Biochemist: What is the target, and where does the binder sit on it?

Structural biologist: It is the signal recognition particle 19 kDa protein from Thermoprotei, part of the machinery that directs new proteins to membranes. The site centres on a beta strand and the loop after it, which a nanobody meets with CDR2 and CDR3. All structures here are computed, so every effect on binding is a prediction rather than a measurement.

Biochemist: The target sequence is: MRNTQQRKIIIWPVYFDSRYPRKGGRRAPLSFSVENPSLDLIAKAARASGLKIIIDENSKHPKTWFDSKGRIIVYTDLKKSEVIKRIGRELRNICRKERKK

The starting nanobody is: QVQLVESGGGLVQAGDSLTLSCAASGRTSSIGTVGWFRQHPGKEREFVASIVLEFDETYYADSVKGRFTISRDDVKNMVYLQMNSLKPEDTAVYYCAAIPENYPTTNPAKYDYWGQGTQVTVSS

Here is the predicted structure of the unmutated complex.
Amino acid sequence: MRNTQQRKIIIWPVYFDSRYPRKGGRRAPLSFSVENPSLDLIAKAARASGLKIIIDENSKHPKTWFDSKGRIIVYTDLKKSEVIKRIGRELRNICRKERKK
Amino acid sequence: QVQLVESGGGLVQAGDSLTLSCAASGRTSSIGTVGWFRQHPGKEREFVASIVLEFDETYYADSVKGRFTISRDDVKNMVYLQMNSLKPEDTAVYYCAAIPENYPTTNPAKYDYWGQGTQVTVSS
């Protein structure tokens, strides 16, 4: 008998924040990062990549707790690295469209 | 647009149970999160419980954990708040509220749609 449930993957805005080195919490390459990304922007990128998410504004990342940005919870069977890559790609697409305007 | 109507409030004794209902109508398929808030006399509205409908993920204020249960019936477009072991401090006007996102925020200002409220009074 197979019991399949999607996993919960925690994604923090600092993962995509070009202000921080990887030691400071960034997990995406700089080409997939922006300066001080909002929770709403990360959530928008995640939804644009087809990911199912919950927005959790009240949680604090242990390394950047002072920044108080919340997190998103992704429901997926994908590996965390793949989730980060997909969100980063869409984040870059959103930022390119916004610059042209 | 979404309309929400609460029902089931009333006067009960401490220790009693009561079930509140929130009936949703209109564009109900666009609702992502439903929350219950309450307003004590002279106070701001405070978060009680919420449910993210897509995942049946539930959230509770610490003051009600273990006593209150939020649930839903998609066929009837209803969300319920089962309140057990009621205390006088649970006396308040109870509101259901909704937003399109999967966003169980405790901030009432983020919710787009609100019911008109139902009074719950718990006497000792």

With each chain numbered sequentially, not by an antibody scheme, what touches what?

Structural biologist: In CDR2, Val52, Phe55 and Glu57 gather around target Ile54, while binder Glu54 pairs with target Lys52. In CDR3, Asn102, Tyr103, Pro104 and Thr105 follow the target from Ile53 to Glu57. This design is our reference until a candidate improves on it and takes its place.

Biochemist: What does the swap Lys110Asp in CDR3 do?

Structural biologist: Predicted affinity decreases. Binder Lys110 has no steady target contact, yet the candidate cannot be placed reliably. Lost contacts don't explain that, though the new negative charge may repel nearby target Glu57.

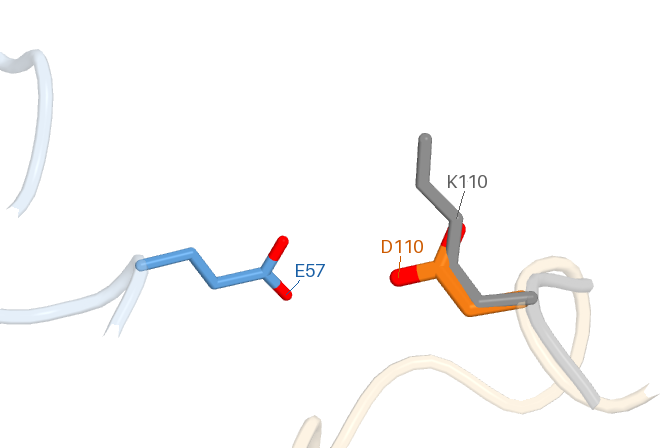
Lys110Asp laid onto the reference pose near target Glu57, with the old side chain gray, the new one orange and target residues blue. Each close-up shows one of several predicted models, with close polar atoms joined by dashes; the discussion ignores those that don't recur across predictions.

Biochemist: And Tyr103Leu, in the same loop?

Structural biologist: Predicted affinity is about the same. Leucine still rests against target Ile55 and Glu57 but lacks tyrosine's hydrogen bond to the latter. Binder Lys110 gains a salt bridge to that glutamate, which may compensate. The reference keeps tyrosine.

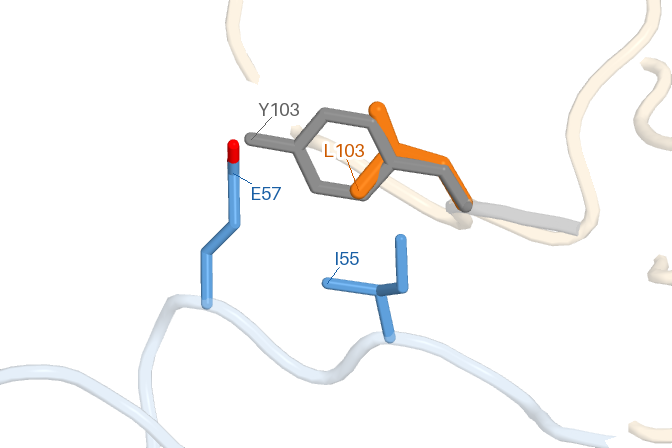
Tyr103Leu beside target Ile55 and Glu57.

Biochemist: How does Thr106Leu fare?

Structural biologist: It makes no real difference to predicted affinity and isn't kept. This CDR3 threonine only grazes target Glu57 and Asn58. Leucine lies against that asparagine, but a greasy side chain probably gains little from so polar a partner.

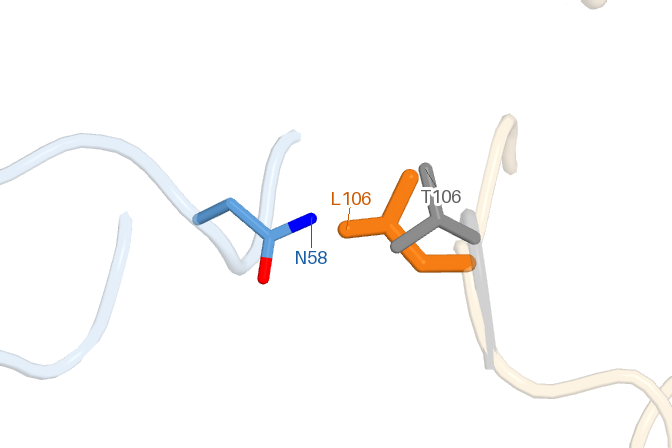
Thr106Leu next to target Asn58.

Biochemist: What about its neighbour, with Thr105Asp?

Structural biologist: That candidate is a poorer predicted binder. The threonine hydrogen-bonds to target Glu57, and with aspartate no dependable binding arrangement emerges. The likely trouble is that an acid replaces a hydrogen-bond donor facing another acid.

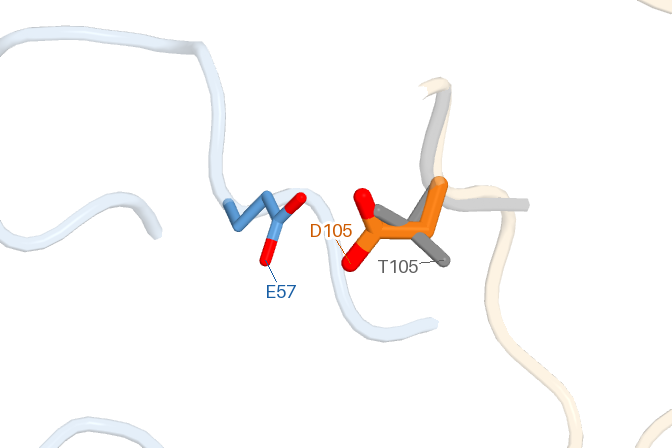
Thr105Asp overlaid on the reference pose, with target Glu57.

Biochemist: Over in CDR2, what comes of Tyr59Phe?

Structural biologist: Predicted affinity holds level, so the reference stands. Either ring merely brushes target Ile54, suggesting that the hydroxyl contributes little.

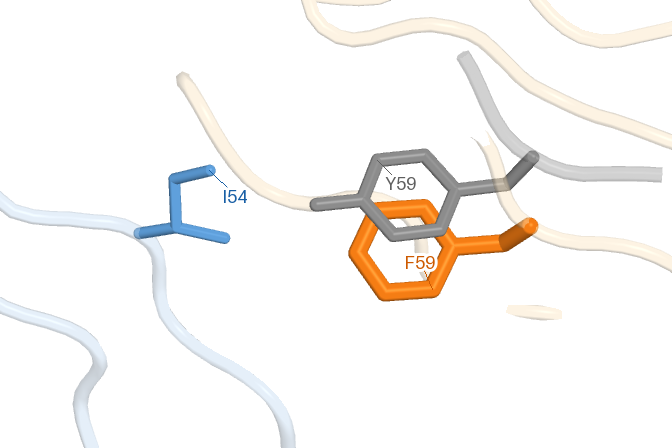
Tyr59Phe near target Ile54.

Biochemist: Suppose both loops change, with Phe55Arg/Tyr103Leu?

Structural biologist: The pair decreases predicted affinity. In the reference, binder Phe55 nestles against target Lys52, Ile54 and Tyr75, and binder Tyr103 against target Ile55 and Glu57. The candidate's placement is too uncertain to give contacts. Since Tyr103Leu alone is neutral, suspicion falls on the arginine, which would bring positive charge to a largely hydrophobic patch beside a lysine.

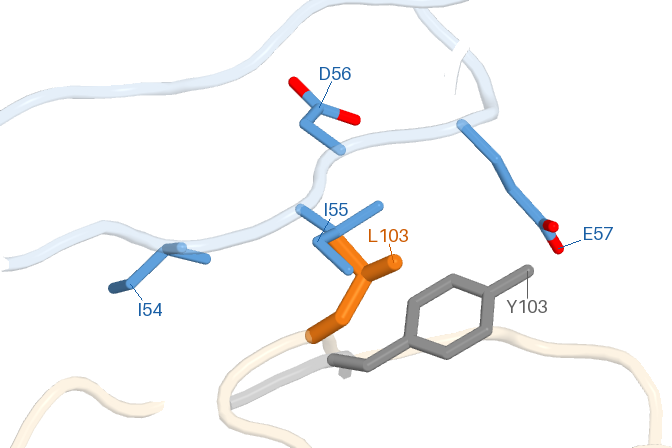
The Tyr103Leu swap of this pair, laid onto the reference pose beside target Ile54, Ile55, Asp56 and Glu57.

Biochemist: What does Tyr103Ile give?

Structural biologist: A poorer predicted binder. Tyrosine's packing and hydrogen bond give way to a complex with no trustworthy geometry. Leucine lacks that hydrogen bond too and is tolerated, so shape may be the issue: isoleucine branches right beside the backbone.

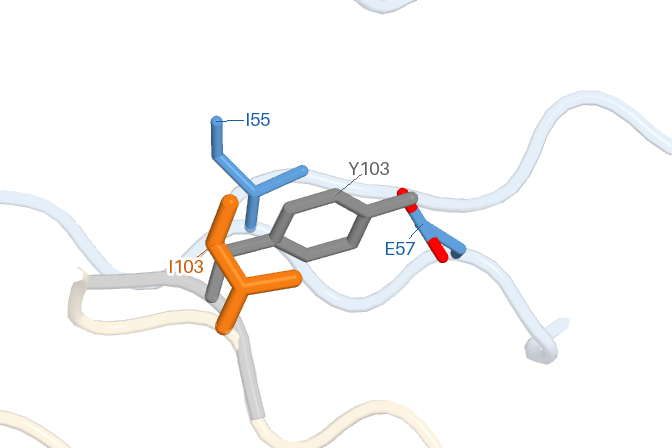
Tyr103Ile with target Ile55 and Glu57.

Biochemist: And Phe55Trp?

Structural biologist: Predicted affinity decreases, and the nanobody's position becomes uncertain. Tryptophan is still aromatic, but its double ring may be too bulky for the spot phenylalanine fills among target Lys52, Ile54 and Tyr75.

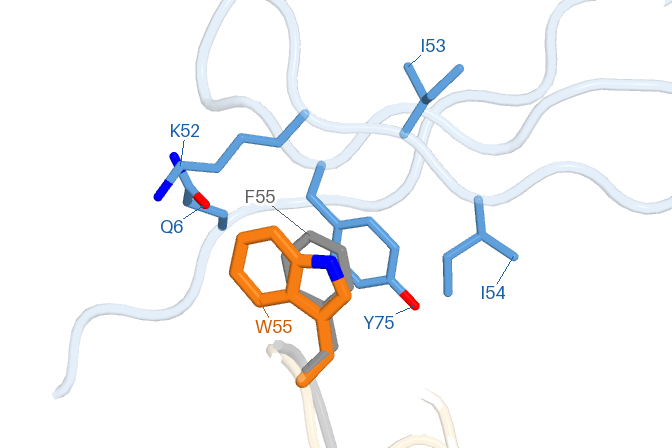
Phe55Trp superimposed on the reference pose, with target Lys52, Ile54 and Tyr75.

Biochemist: What happens with Tyr59Trp?

Structural biologist: Predicted affinity increases. Where tyrosine hardly reaches target Ile54, tryptophan settles against target Asp56. As phenylalanine changes little here, the gain plausibly comes from the larger ring's reach. This candidate becomes the reference.

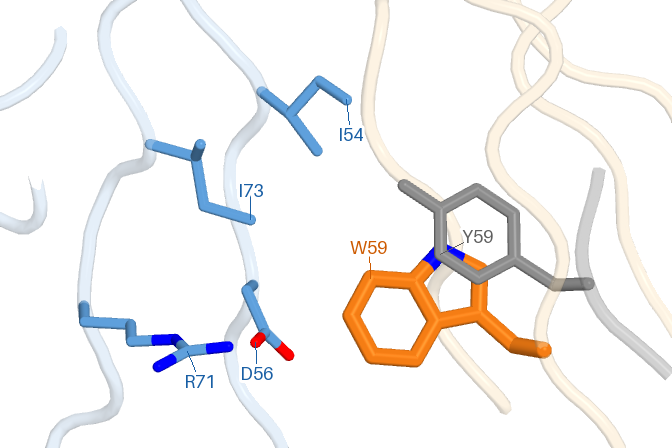
Tyr59Trp among target Ile54, Asp56, Arg71 and Ile73.

Biochemist: On that background, what does Asn102Tyr do in CDR3?

Structural biologist: It makes a far poorer predicted binder. The asparagine hydrogen-bonds to the backbone of target Ile53, leans on target Ile54 and pairs its main chain with that of target Ile55. With tyrosine, no convincing complex forms in the model. A large ring probably cannot reproduce the small amide's bond so close to the strand.

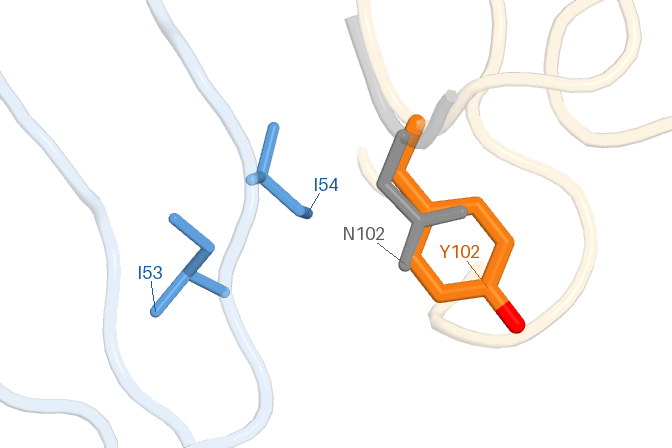
Asn102Tyr beside target Ile53 and Ile54.

Biochemist: How about Pro104Leu?

Structural biologist: Predicted affinity increases greatly. Proline simply touches target Ile54, whereas leucine covers target Ile54 and Asp56 and makes main-chain hydrogen bonds with target Ile55 and Glu57. Proline has no backbone NH and restricts the chain's shape, so replacing it probably lets CDR3 pair with the strand.

Elsewhere, binder Glu101 gains a salt bridge to target Arg47, and binder Trp59 and Thr105 now press against target Asn58 and Glu57, respectively. Leu104 joins Trp59 in the reference.

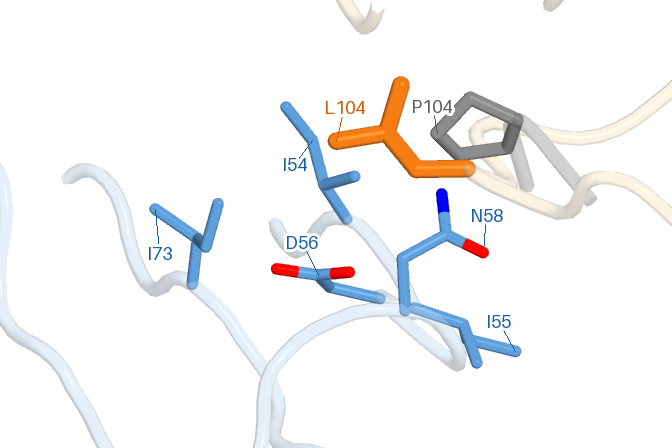
Pro104Leu with target Ile54, Ile55, Asp56, Asn58 and Ile73.

Biochemist: What if that position changes again, with Leu104Tyr?

Structural biologist: Predicted affinity is essentially unchanged. Tyrosine keeps both main-chain bonds and lies against target Asp56 and Asn58. Binder Trp59 shifts from target Asn58 to Ile54, and binder Thr106 gains a hydrogen bond to that asparagine. This suggests that backbone pairing matters more than the particular side chain. Leucine stays.

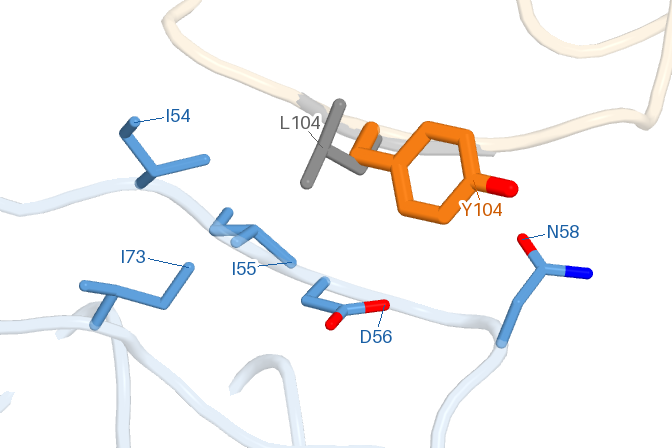
Leu104Tyr alongside target Ile54, Ile55, Asp56, Asn58 and Ile73.

Biochemist: What does the charge reversal Glu54Lys do in CDR2?

Structural biologist: The result is a poorer predicted binder. The salt bridge to target Lys52 disappears, and the new lysine only skims target Asn3 and Lys52. Binder Phe55 also loses its contact with target Lys52, consistent with like charges moving apart.

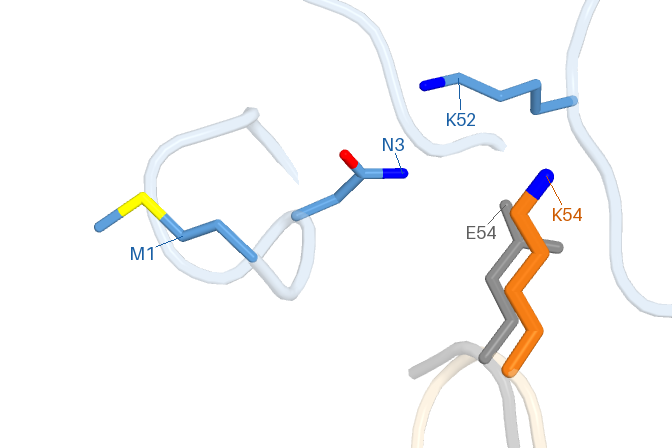
Glu54Lys near target Met1, Asn3 and Lys52.

Biochemist: And Lys110Arg?

Structural biologist: Predicted affinity stays about where it is, and lysine is retained. In the current reference, binder Lys110 forms a salt bridge with target Glu57, and arginine does likewise. Either positive side chain seems to serve.

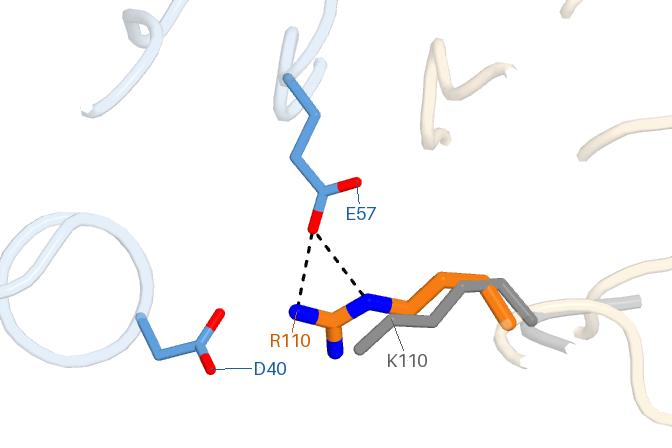
Lys110Arg with target Asp40 and Glu57.

Biochemist: How does Glu54Tyr/Leu104Asn compare?

Structural biologist: Predicted affinity decreases. Binder Tyr54 gives up the salt bridge to target Lys52 for glancing contact with target Arg2 and Asn3. Binder Asn104 keeps the main-chain pairing and hydrogen-bonds to target Asp56 and Asn58, but no longer covers target Ile54. Binder Trp59 moves from target Asn58 to Ile54, and binder Thr106 loses a backbone hydrogen bond to that asparagine. Given Glu54Lys, the missing salt bridge is a plausible cause, but neither swap appears alone.

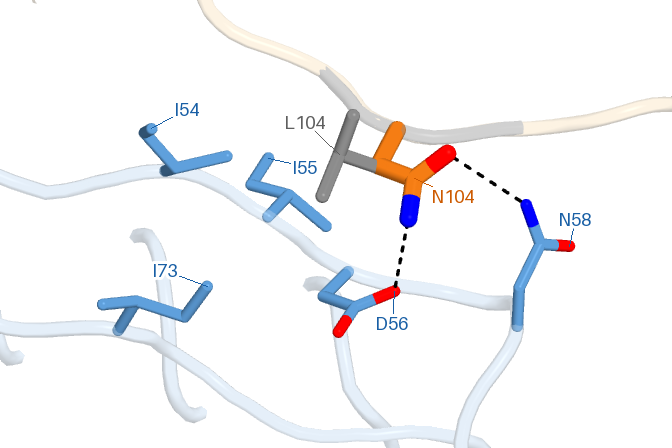
The Leu104Asn swap of this pair, with target Ile54, Ile55, Asp56, Asn58 and Ile73.

Biochemist: What about Phe55Met/Tyr103Arg?

Structural biologist: This candidate is a better predicted binder and becomes the reference. Flexible, hydrophobic methionine keeps phenylalanine's contacts with target Lys52, Ile54 and Tyr75. Arginine lies along target Ile55 and Glu57 as tyrosine does, but trades a hydrogen bond for salt bridges to target Asp40 and Glu57. That charge pairing is an appealing explanation, although the gain can only be assigned to the two swaps together.

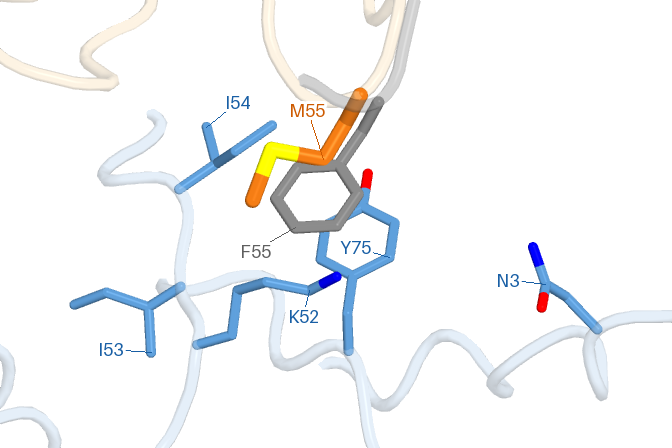
The Phe55Met swap of this pair, with target Lys52, Ile54 and Tyr75.

Biochemist: And Thr106Leu/Lys110Arg?

Structural biologist: There is no appreciable change in predicted affinity, so neither is adopted. Binder Leu106 keeps the backbone hydrogen bond to target Asn58 and adds packing there, while binder Arg110 bridges to target Asp40 as well as Glu57. The extra contacts may add little because binder Arg103 already engages both acids.

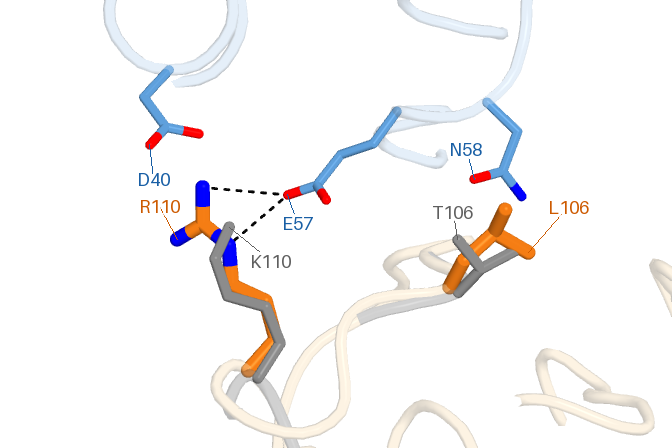
Thr106Leu/Lys110Arg with target Asp40, Glu57 and Asn58.

Biochemist: Which design comes out best overall?

Structural biologist: The one carrying Phe55Met/Tyr59Trp/Tyr103Arg/Pro104Leu. It is a far better predicted binder than the start, and its interface is modelled with confidence.

Its sequence is: QVQLVESGGGLVQAGDSLTLSCAASGRTSSIGTVGWFRQHPGKEREFVASIVLEMDETWYADSVKGRFTISRDDVKNMVYLQMNSLKPEDTAVYYCAAIPENRLTTNPAKYDYWGQGTQVTVSS

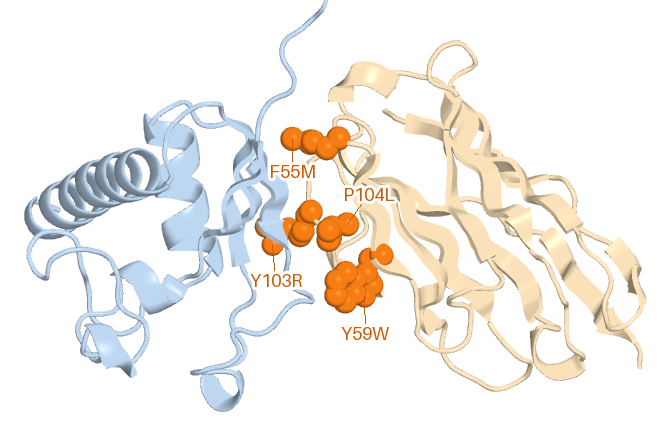
The whole final complex, with the target pale blue, the binder pale orange and the side chains that differ from the start as orange spheres.

Biochemist: So what does this target want from a binder?

Structural biologist: The predictions favor a CDR3 that pairs backbone to backbone with target Ile55 and Glu57. That means keeping the compact Asn102 and giving binder position 104 a residue with a backbone NH, such as leucine or tyrosine.

They also favor hydrophobic cover for target Ile54, supplied by binder Val52, Met55 and Leu104, and a large ring at binder position 59 that can reach target Asp56 or Asn58.

Around that core, charges should complement the target. Binder Arg103, a lysine or arginine at 110 and the hydroxyl of Thr105 suit the acidic patch of target Asp40 and Glu57. Binder Glu57 and Glu101 form salt bridges with target Lys8 and Arg47, respectively. Glutamate is also preferred at binder position 54, although in the final model it rests against target Lys52 without a salt bridge.

On the binder, the predictions argue against aspartate at 105 or 110, lysine at 54, tryptophan and probably arginine at 55, and isoleucine at 103. Most of all, they disfavor tyrosine at 102 and proline at 104, where the loop runs along the target's strand.